# A minibinder for the acyl-coenzyme A thioesterase THEM4 from Bacilli

Target sequence: MVRKIDKQDFMALAEQAYDTYEHKPENIFLFKFFQFDFDYNEEERTCTITCPINDLMLNPTGIVHGGVFSFIADTAMGHLNFHYKDAPYVTLDMNTTYFKAVSSGNIFATARYSKEGYKISFIECEIKNENDDVLCKTTATFYRYEKKK

Starting binder sequence: MTKEELLRAFRELKERVGRENVDDHIDAIADLPDDDPLLDDYAALINSGQDPETIANILQVIKQLQ

Modelled complex:
Amino acid sequence: MVRKIDKQDFMALAEQAYDTYEHKPENIFLFKFFQFDFDYNEEERTCTITCPINDLMLNPTGIVHGGVFSFIADTAMGHLNFHYKDAPYVTLDMNTTYFKAVSSGNIFATARYSKEGYKISFIECEIKNENDDVLCKTTATFYRYEKKK
Amino acid sequence: MTKEELLRAFRELKERVGRENVDDHIDAIADLPDDDPLLDDYAALINSGQDPETIANILQVIKQLQ
């Protein structure tokens, strides 16, 4: 069972996230608050998010909320495009299948292209724990956002 | 996939889902040069294995973003 986060640690984390967030890909409040670490493997052409699990992410039954996994997956896939395409993309469709519940430890969400198109990207993301168990798999379709005149 | 094959696939999609936004993309495909990289995007989408209604929804959002 994941213990309740210490109040002082929670307040410090929230304050740091508030003080440093910007509306930029690397500095969005939730990325700071969830303690996302972004890693880009140029040879594999991937984006990996590592983050710790804490009790703020748990549903009432004490396991990580499915929506938290989907948020992490969408973030990793979006950052794949921002890093390798040098352009913003928007999520058009996302499908997540859940395989294993977790309550603690670290999770690793790795996004990679299944088809790297011109304006349409097909991306998959696999989330694992430190034991290499697959927790969920997400597939998504992204479209290159171009500012309208 | 040839542009003609692609147009045929999209016309089949339109017949199956009956949605007007598909016609807009059929027209757009027809107007693209034969070497336009966007044709590969349309081909990947129609061949993605996704449900026809899902593909039509994606096409609708693409139109809204254009």

All structures were computed, and every statement about binding derives from a prediction of the interface, not from a measurement.

## Binder helices 3 and 4 and the surface beyond them

Round 1 applied L38W, D41V and V61W to the starting design, which served as the first template. In helix 3, L38 lay against target Y118 and K119, while D41 contacted target G117, Y118 and I120 and hydrogen-bonded to the backbone of Y118, K119 and I120. In helix 4, V61 touched target L92. The variant showed a large loss of predicted affinity. It could not be placed reliably on the target. Valine cannot make the side-chain hydrogen bonds of aspartate, and the tryptophans added considerable bulk, but these effects could not be separated.

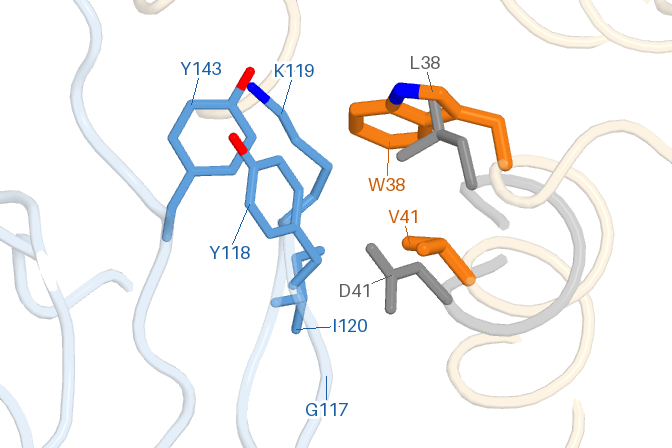
D41V and L38W beside target G117, Y118, K119, I120 and Y143, with old side chains in gray, new ones in orange and target residues in blue. Throughout, dashed lines are the polar contacts of just the one model drawn; the text counts only contacts that most of the models share.

Round 2 combined D41Y, L45T and I58Y. Besides D41 at the target's G117–K119 loop, these replaced L45 in helix 3, which rested on target F122, and I58 in helix 4, which met the target strand residues L92, D93 and T141. The template was predicted to remain by far the better binder. No dependable binding mode emerged, possibly because the tyrosines crowded the interface while threonine offered F122 less nonpolar surface.

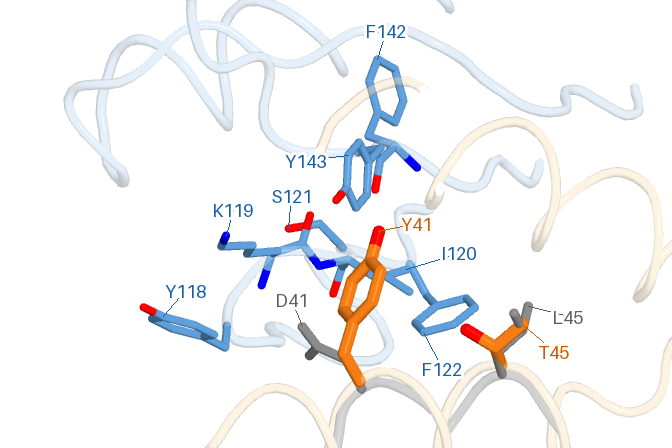
D41Y and L45T, laid onto the template's pose, near target Y118, K119, I120 and F122.

Round 3 made the charge reversal R16E in helix 1, where the arginine had no consistent contact with the target. On this prediction, the edit would make binding essentially no different. The glutamate also stayed clear of the target, which probably explained the indifference, and the edit was not retained.

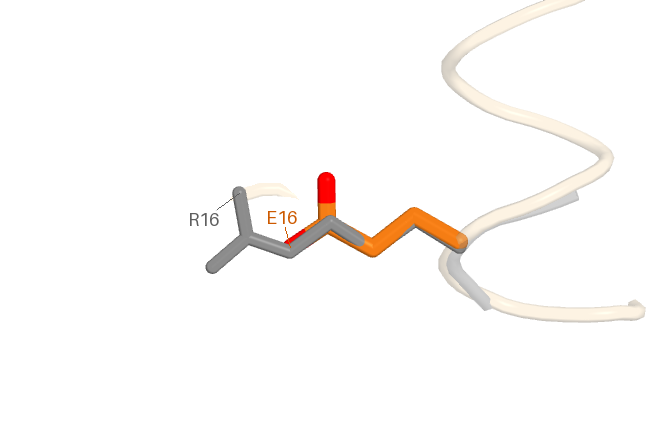
R16E, with no target residue close enough to be drawn.

Round 4 tested V61Q, replacing the helix 4 valine that touched target L92. Introducing it was predicted to raise binding. The glutamine preserved the contact and added a hydrogen bond to the L92 backbone. Its longer side chain, ending in an amide, apparently reached a main-chain group on the target strand that valine could not satisfy. The V61Q design became the template.

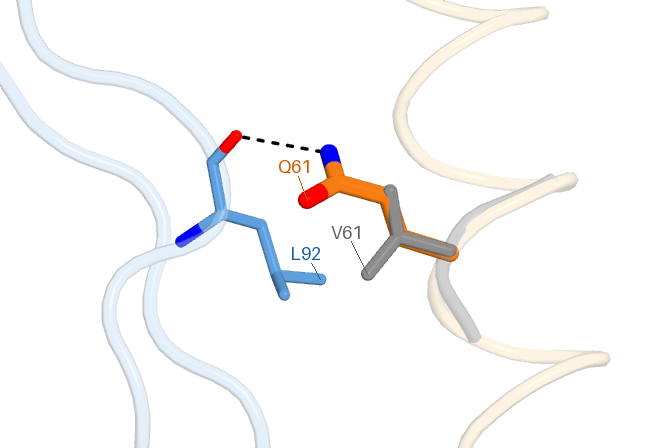
V61Q beside target L92.

Round 5 brought together L38S, L45I and I62R. L38 had contacted target Y118 and K119, L45 target F122, and I62, in helix 4, a hydrophobic patch formed by target L92, I120 and Y143. With these edits, predicted binding weakened sharply. The model gave no trustworthy complex. A charged arginine in that patch was a plausible cause, although the smaller side chain at 38 and the altered branching at 45 may also have contributed.

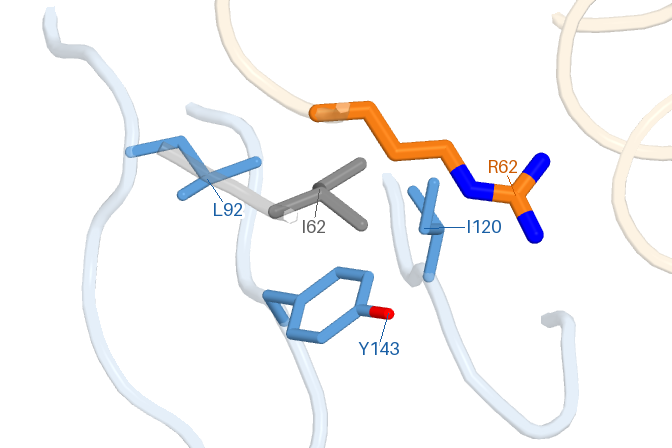
I62R near target L92, I120 and Y143.

Round 6 changed only the aspartate bonded to the backbone of target Y118, K119 and I120, through D41M. The result was a large loss of predicted affinity. Methionine touched target K119, I120 and Y143 but made none of the hydrogen bonds. Elsewhere, binder S48 gained contact with target F122 and binder Q50 bonded to target T141, while binder P37, A44 and I62 parted from target Y118, F122 and I120, respectively. This suggested that the aspartate held the binder in register, a role that nonpolar contact could not fill.

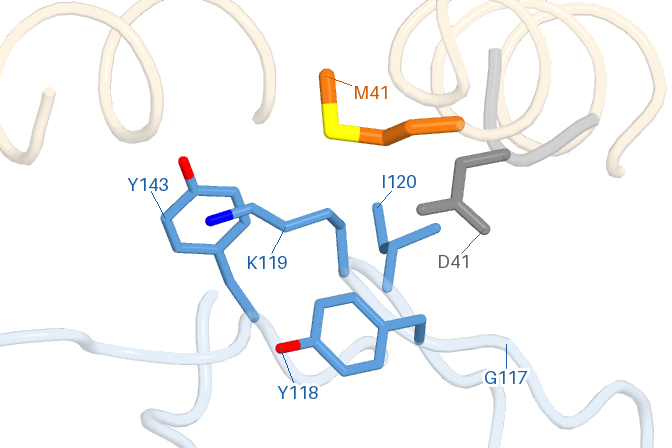
D41M beside target G117, Y118, K119, I120 and Y143.

Round 7 revisited R16E, now alongside Q61, with the helix 1 arginine still outside the interface. The template was predicted to be roughly matched as a binder. E16 again found no partner, and a new contact between binder L65 and target V90 brought no evident benefit. The template was unchanged.

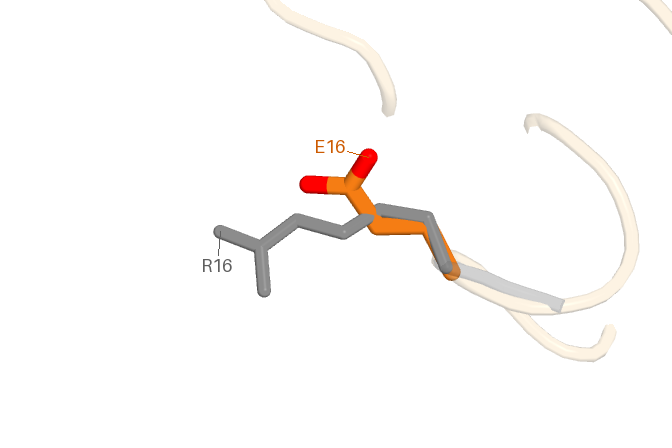
R16E, with no target residue within drawing range.

## The target's G117–K119 loop and neighboring strands

Round 8 comprised L38F, D41L and I62L. L38 and D41 had engaged the target loop, and I62 the patch of target L92, I120 and Y143. On this prediction, the edits would make binding much weaker. The variant's position on the target was uncertain. Leucine resembles aspartate in shape but lacks its hydrogen-bonding oxygens, so the result agreed with round 6, without clearing the other edits.

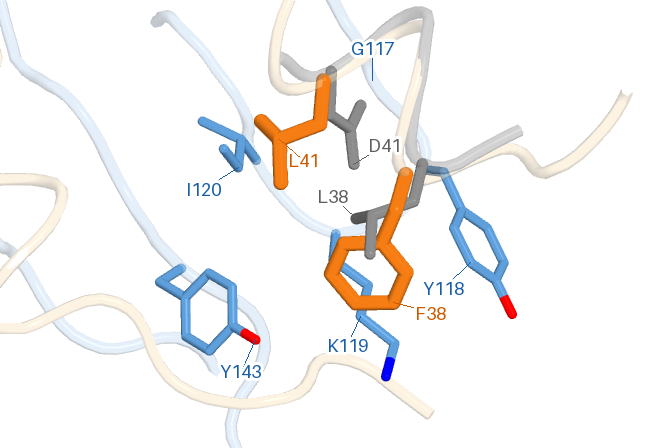
D41L and L38F, laid onto the template's pose, near target G117, Y118, K119 and I120.

Round 9 introduced L45H, Q50A and I62L. L45 had lain on target F122, the binder loop residue Q50 had only grazed target D93, F122 and T141, and I62 had met target L92, I120 and Y143. Introducing the set was predicted to lower binding greatly. No reliable pose was obtained, even though D41 was intact. A more polar side chain against F122 or a poorer fit at 62 could have been responsible.

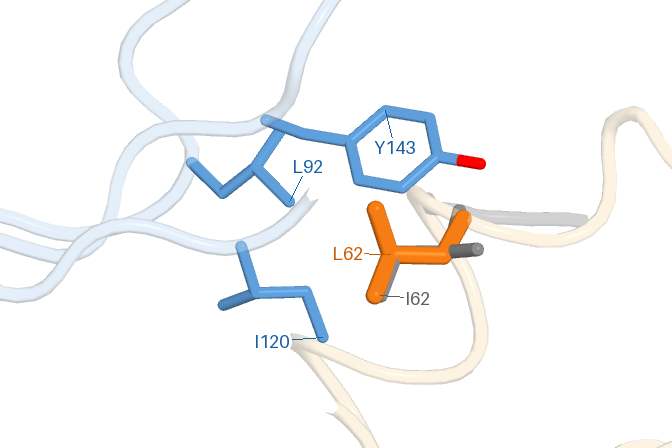
I62L, laid onto the template's pose, near target L92, I120 and Y143.

Round 10 made E12D, shortening a helix 1 glutamate that had no lasting contact with the target. With this edit, predicted binding held about steady. The aspartate kept the charge and likewise lay away from the interface, so there was presumably little to disturb. It was not carried forward.

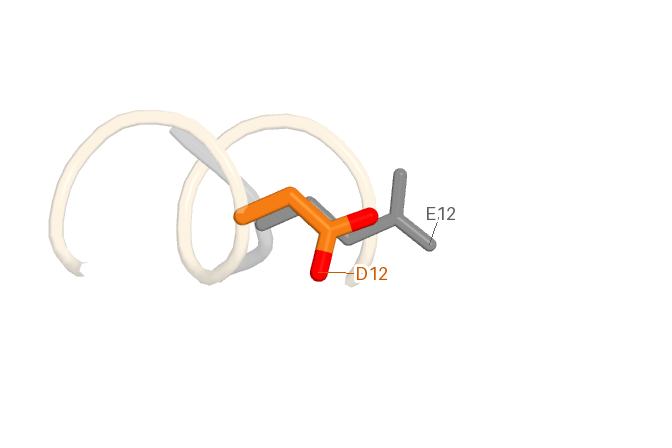
E12D, with no target residue near enough to be shown.

Round 11 combined L38D, L39I and L65Q. L38 had touched target Y118 and K119, its neighbor L39 had no regular partner, and L65, in helix 4, had rested on target Y143. The variant suffered a large loss of predicted affinity. D38 formed a salt bridge with target K119 but left Y118, I39 remained unengaged, and Q65 touched target V90 and Y143. Binder Q66 gained a hydrogen bond to target Y143. However, binder P37 lost target Y118, binder D41 lost its bond to the target I120 backbone, and binder I58 lost target L92. The new polar interactions seemed to be poor compensation for looser contact along both helices.

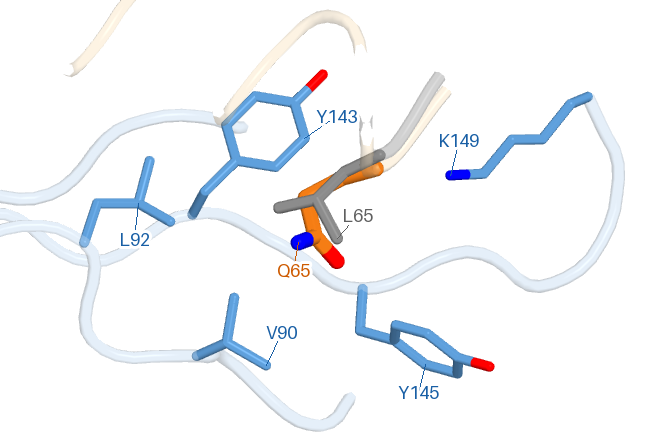
L65Q near target V90, L92, Y143, Y145 and K149.

Round 12 applied P37D, L38D and Q61F. P37, in helix 3, had lain against target Y118, L38 against target Y118 and K119, and Q61 had bonded to the target L92 backbone. The template was predicted to stay much the better binder. D37 made no consistent contact, D38 again paired with K119 alone, and F61 touched L92 without the hydrogen bond. Binder L65 reached target V90 and binder Q66 bonded to target Y143. Uncovering Y118 and giving up the bond to L92 were both likely costs, though neither was isolated.

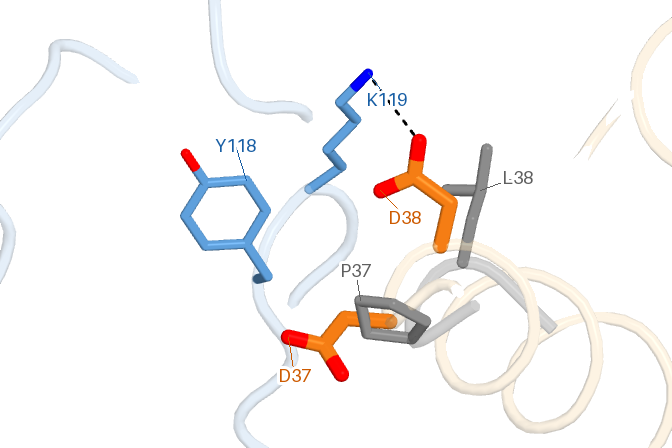
L38D and P37D near target Y118 and K119.

Round 13 tested D41P, at the aspartate bonded to the backbone of target Y118, K119 and I120. On this prediction, the edit would make binding far weaker. No credible placement was found. Proline removed the carboxylate, as every earlier substitution here had done, and may also have distorted helix 3.

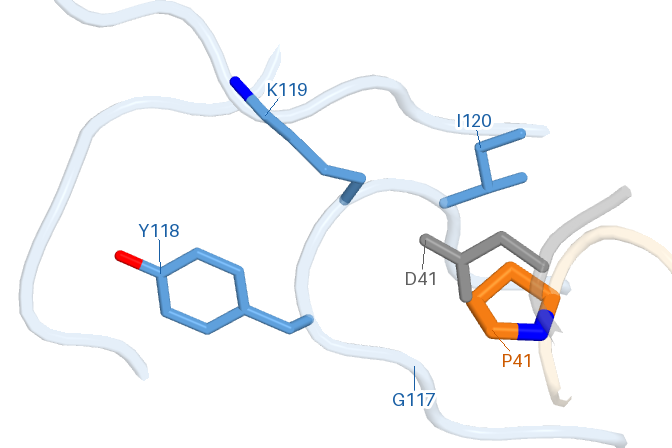
D41P near target G117, Y118, K119 and I120.

Round 14 made I58H, replacing the helix 4 isoleucine that met target L92, D93 and T141. Introducing it was predicted to lower binding. Histidine nevertheless kept those partners and hydrogen-bonded to D93. Binder S48 and L65 also gained contact with target F122 and V90, respectively, and binder Q50 bonded to target T141. The contacts did not explain the decline, though a polar ring may have been more costly to bury than isoleucine.

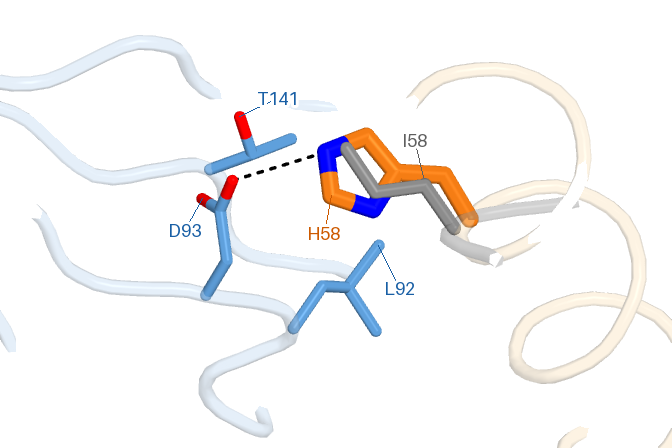
I58H beside target L92, D93 and T141.

Round 15 examined P37T, at the proline resting on target Y118. With this edit, predicted binding weakened. Threonine made no stable contact, and binder D41 lost both its contact with Y118 and its bond to the target I120 backbone. Proline rings often stack well on aromatic side chains, and this one may have helped to seat D41 against the loop.

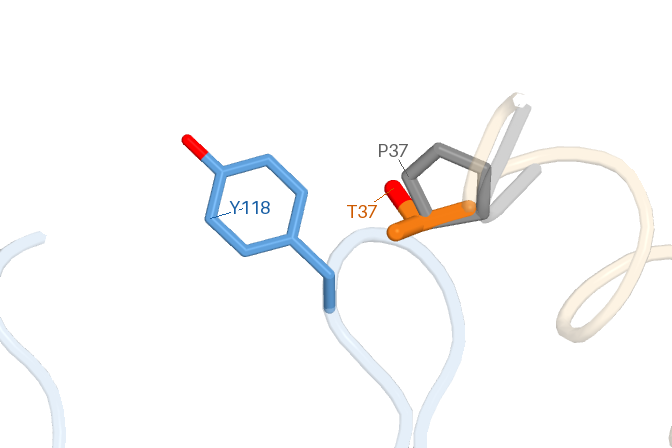
P37T near target Y118.

## The interface rim and binder helix 3

Round 16 combined L32M, Q50L and Q64D. L32, in a binder loop, and Q64, in helix 4, had no steady target partners, while Q50 had lightly brushed target D93, F122 and T141. The variant showed a gain in predicted affinity. M32 stayed out of contact, L50 only skimmed target D93 and T141, and D64 came marginally within reach of target K148. Attraction between D64 and that lysine may have helped, but such faint contacts did not account for the gain or single out an edit. All three were carried into the new template.

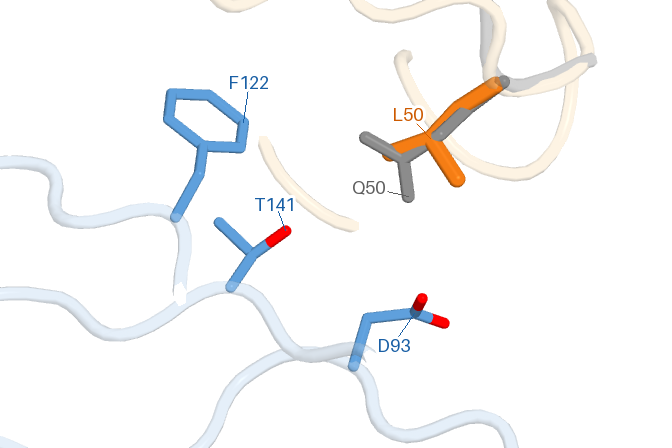
Q50L near target D93, F122 and T141.

Round 17 made L45K, at the helix 3 leucine lying on target F122. The template was predicted to be the better binder by a wide margin. The variant could not be positioned with confidence. Lysine probably brought a charge into a site suited to a nonpolar side chain.

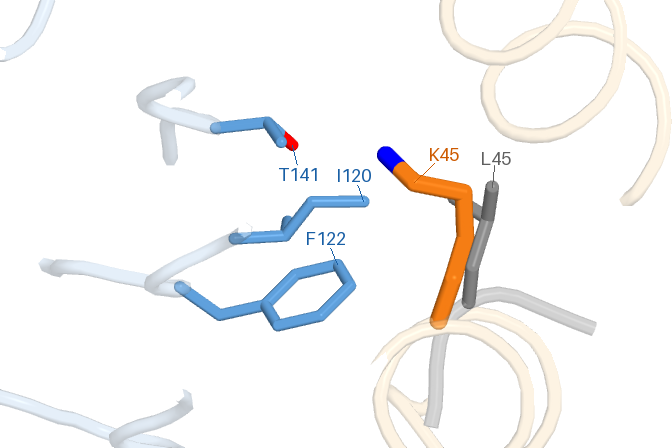
L45K near target I120, F122 and T141.

Round 18 tested D41S, again replacing the aspartate bonded to the backbone of target Y118, K119 and I120. On this prediction, the edit would make binding much weaker. Serine retained only the contact and backbone bond with I120. Binder P37 and L38 both lost target Y118, while binder S48 gained target F122. A short hydroxyl side chain apparently could not span the loop as the carboxylate had.

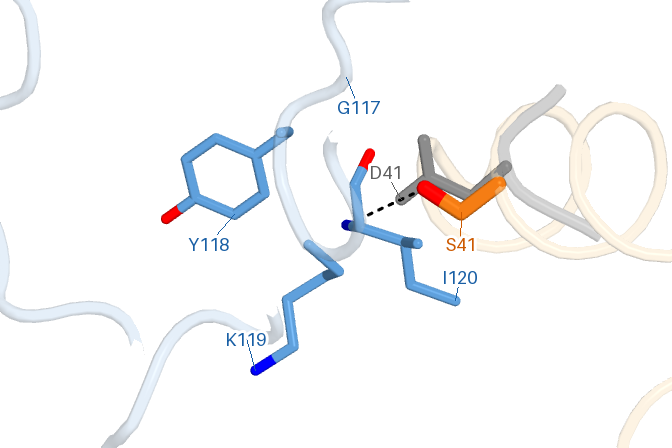
D41S beside target G117, Y118, K119 and I120.

## The resulting design and what the target favors

The best design was the template from round 16, carrying L32M, Q50L, V61Q and Q64D. It was predicted to bind better than the starting design, and its interface was modelled with confidence. That model also showed a salt bridge from binder D40 to target K115 and a backbone hydrogen bond from binder Q66 to target K148.

Final binder sequence: MTKEELLRAFRELKERVGRENVDDHIDAIADMPDDDPLLDDYAALINSGLDPETIANILQQIKDLQ

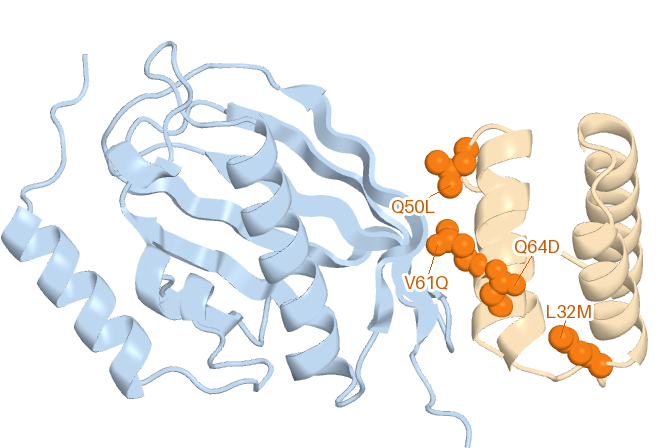
The final complex, with the target in pale blue, the binder in pale orange and side chains that differ from the start as orange spheres.

The predictions favored, above all, aspartate at binder position 41, where its carboxylate probably accepted hydrogen bonds from the backbone amides of target Y118, K119 and I120. Methionine, proline and serine each caused a large predicted loss on their own. Around this anchor, the models favored proline at 37 against target Y118, leucine at 45 on target F122, and isoleucine at 58 against target L92, D93 and T141. At 61 they preferred glutamine, which could both touch target L92 and bond to its backbone.

Nonpolar side chains also appeared to suit binder position 38 at the target loop, 62 in the patch of target L92, I120 and Y143, and 65 on target Y143, although these were changed only in combinations. M32, L50 and D64 were favored as a set, and the helix 1 edits made little difference. The predictions argued against replacing D41, placing a charge against target F122, or trading close nonpolar contact for an extra salt bridge or hydrogen bond.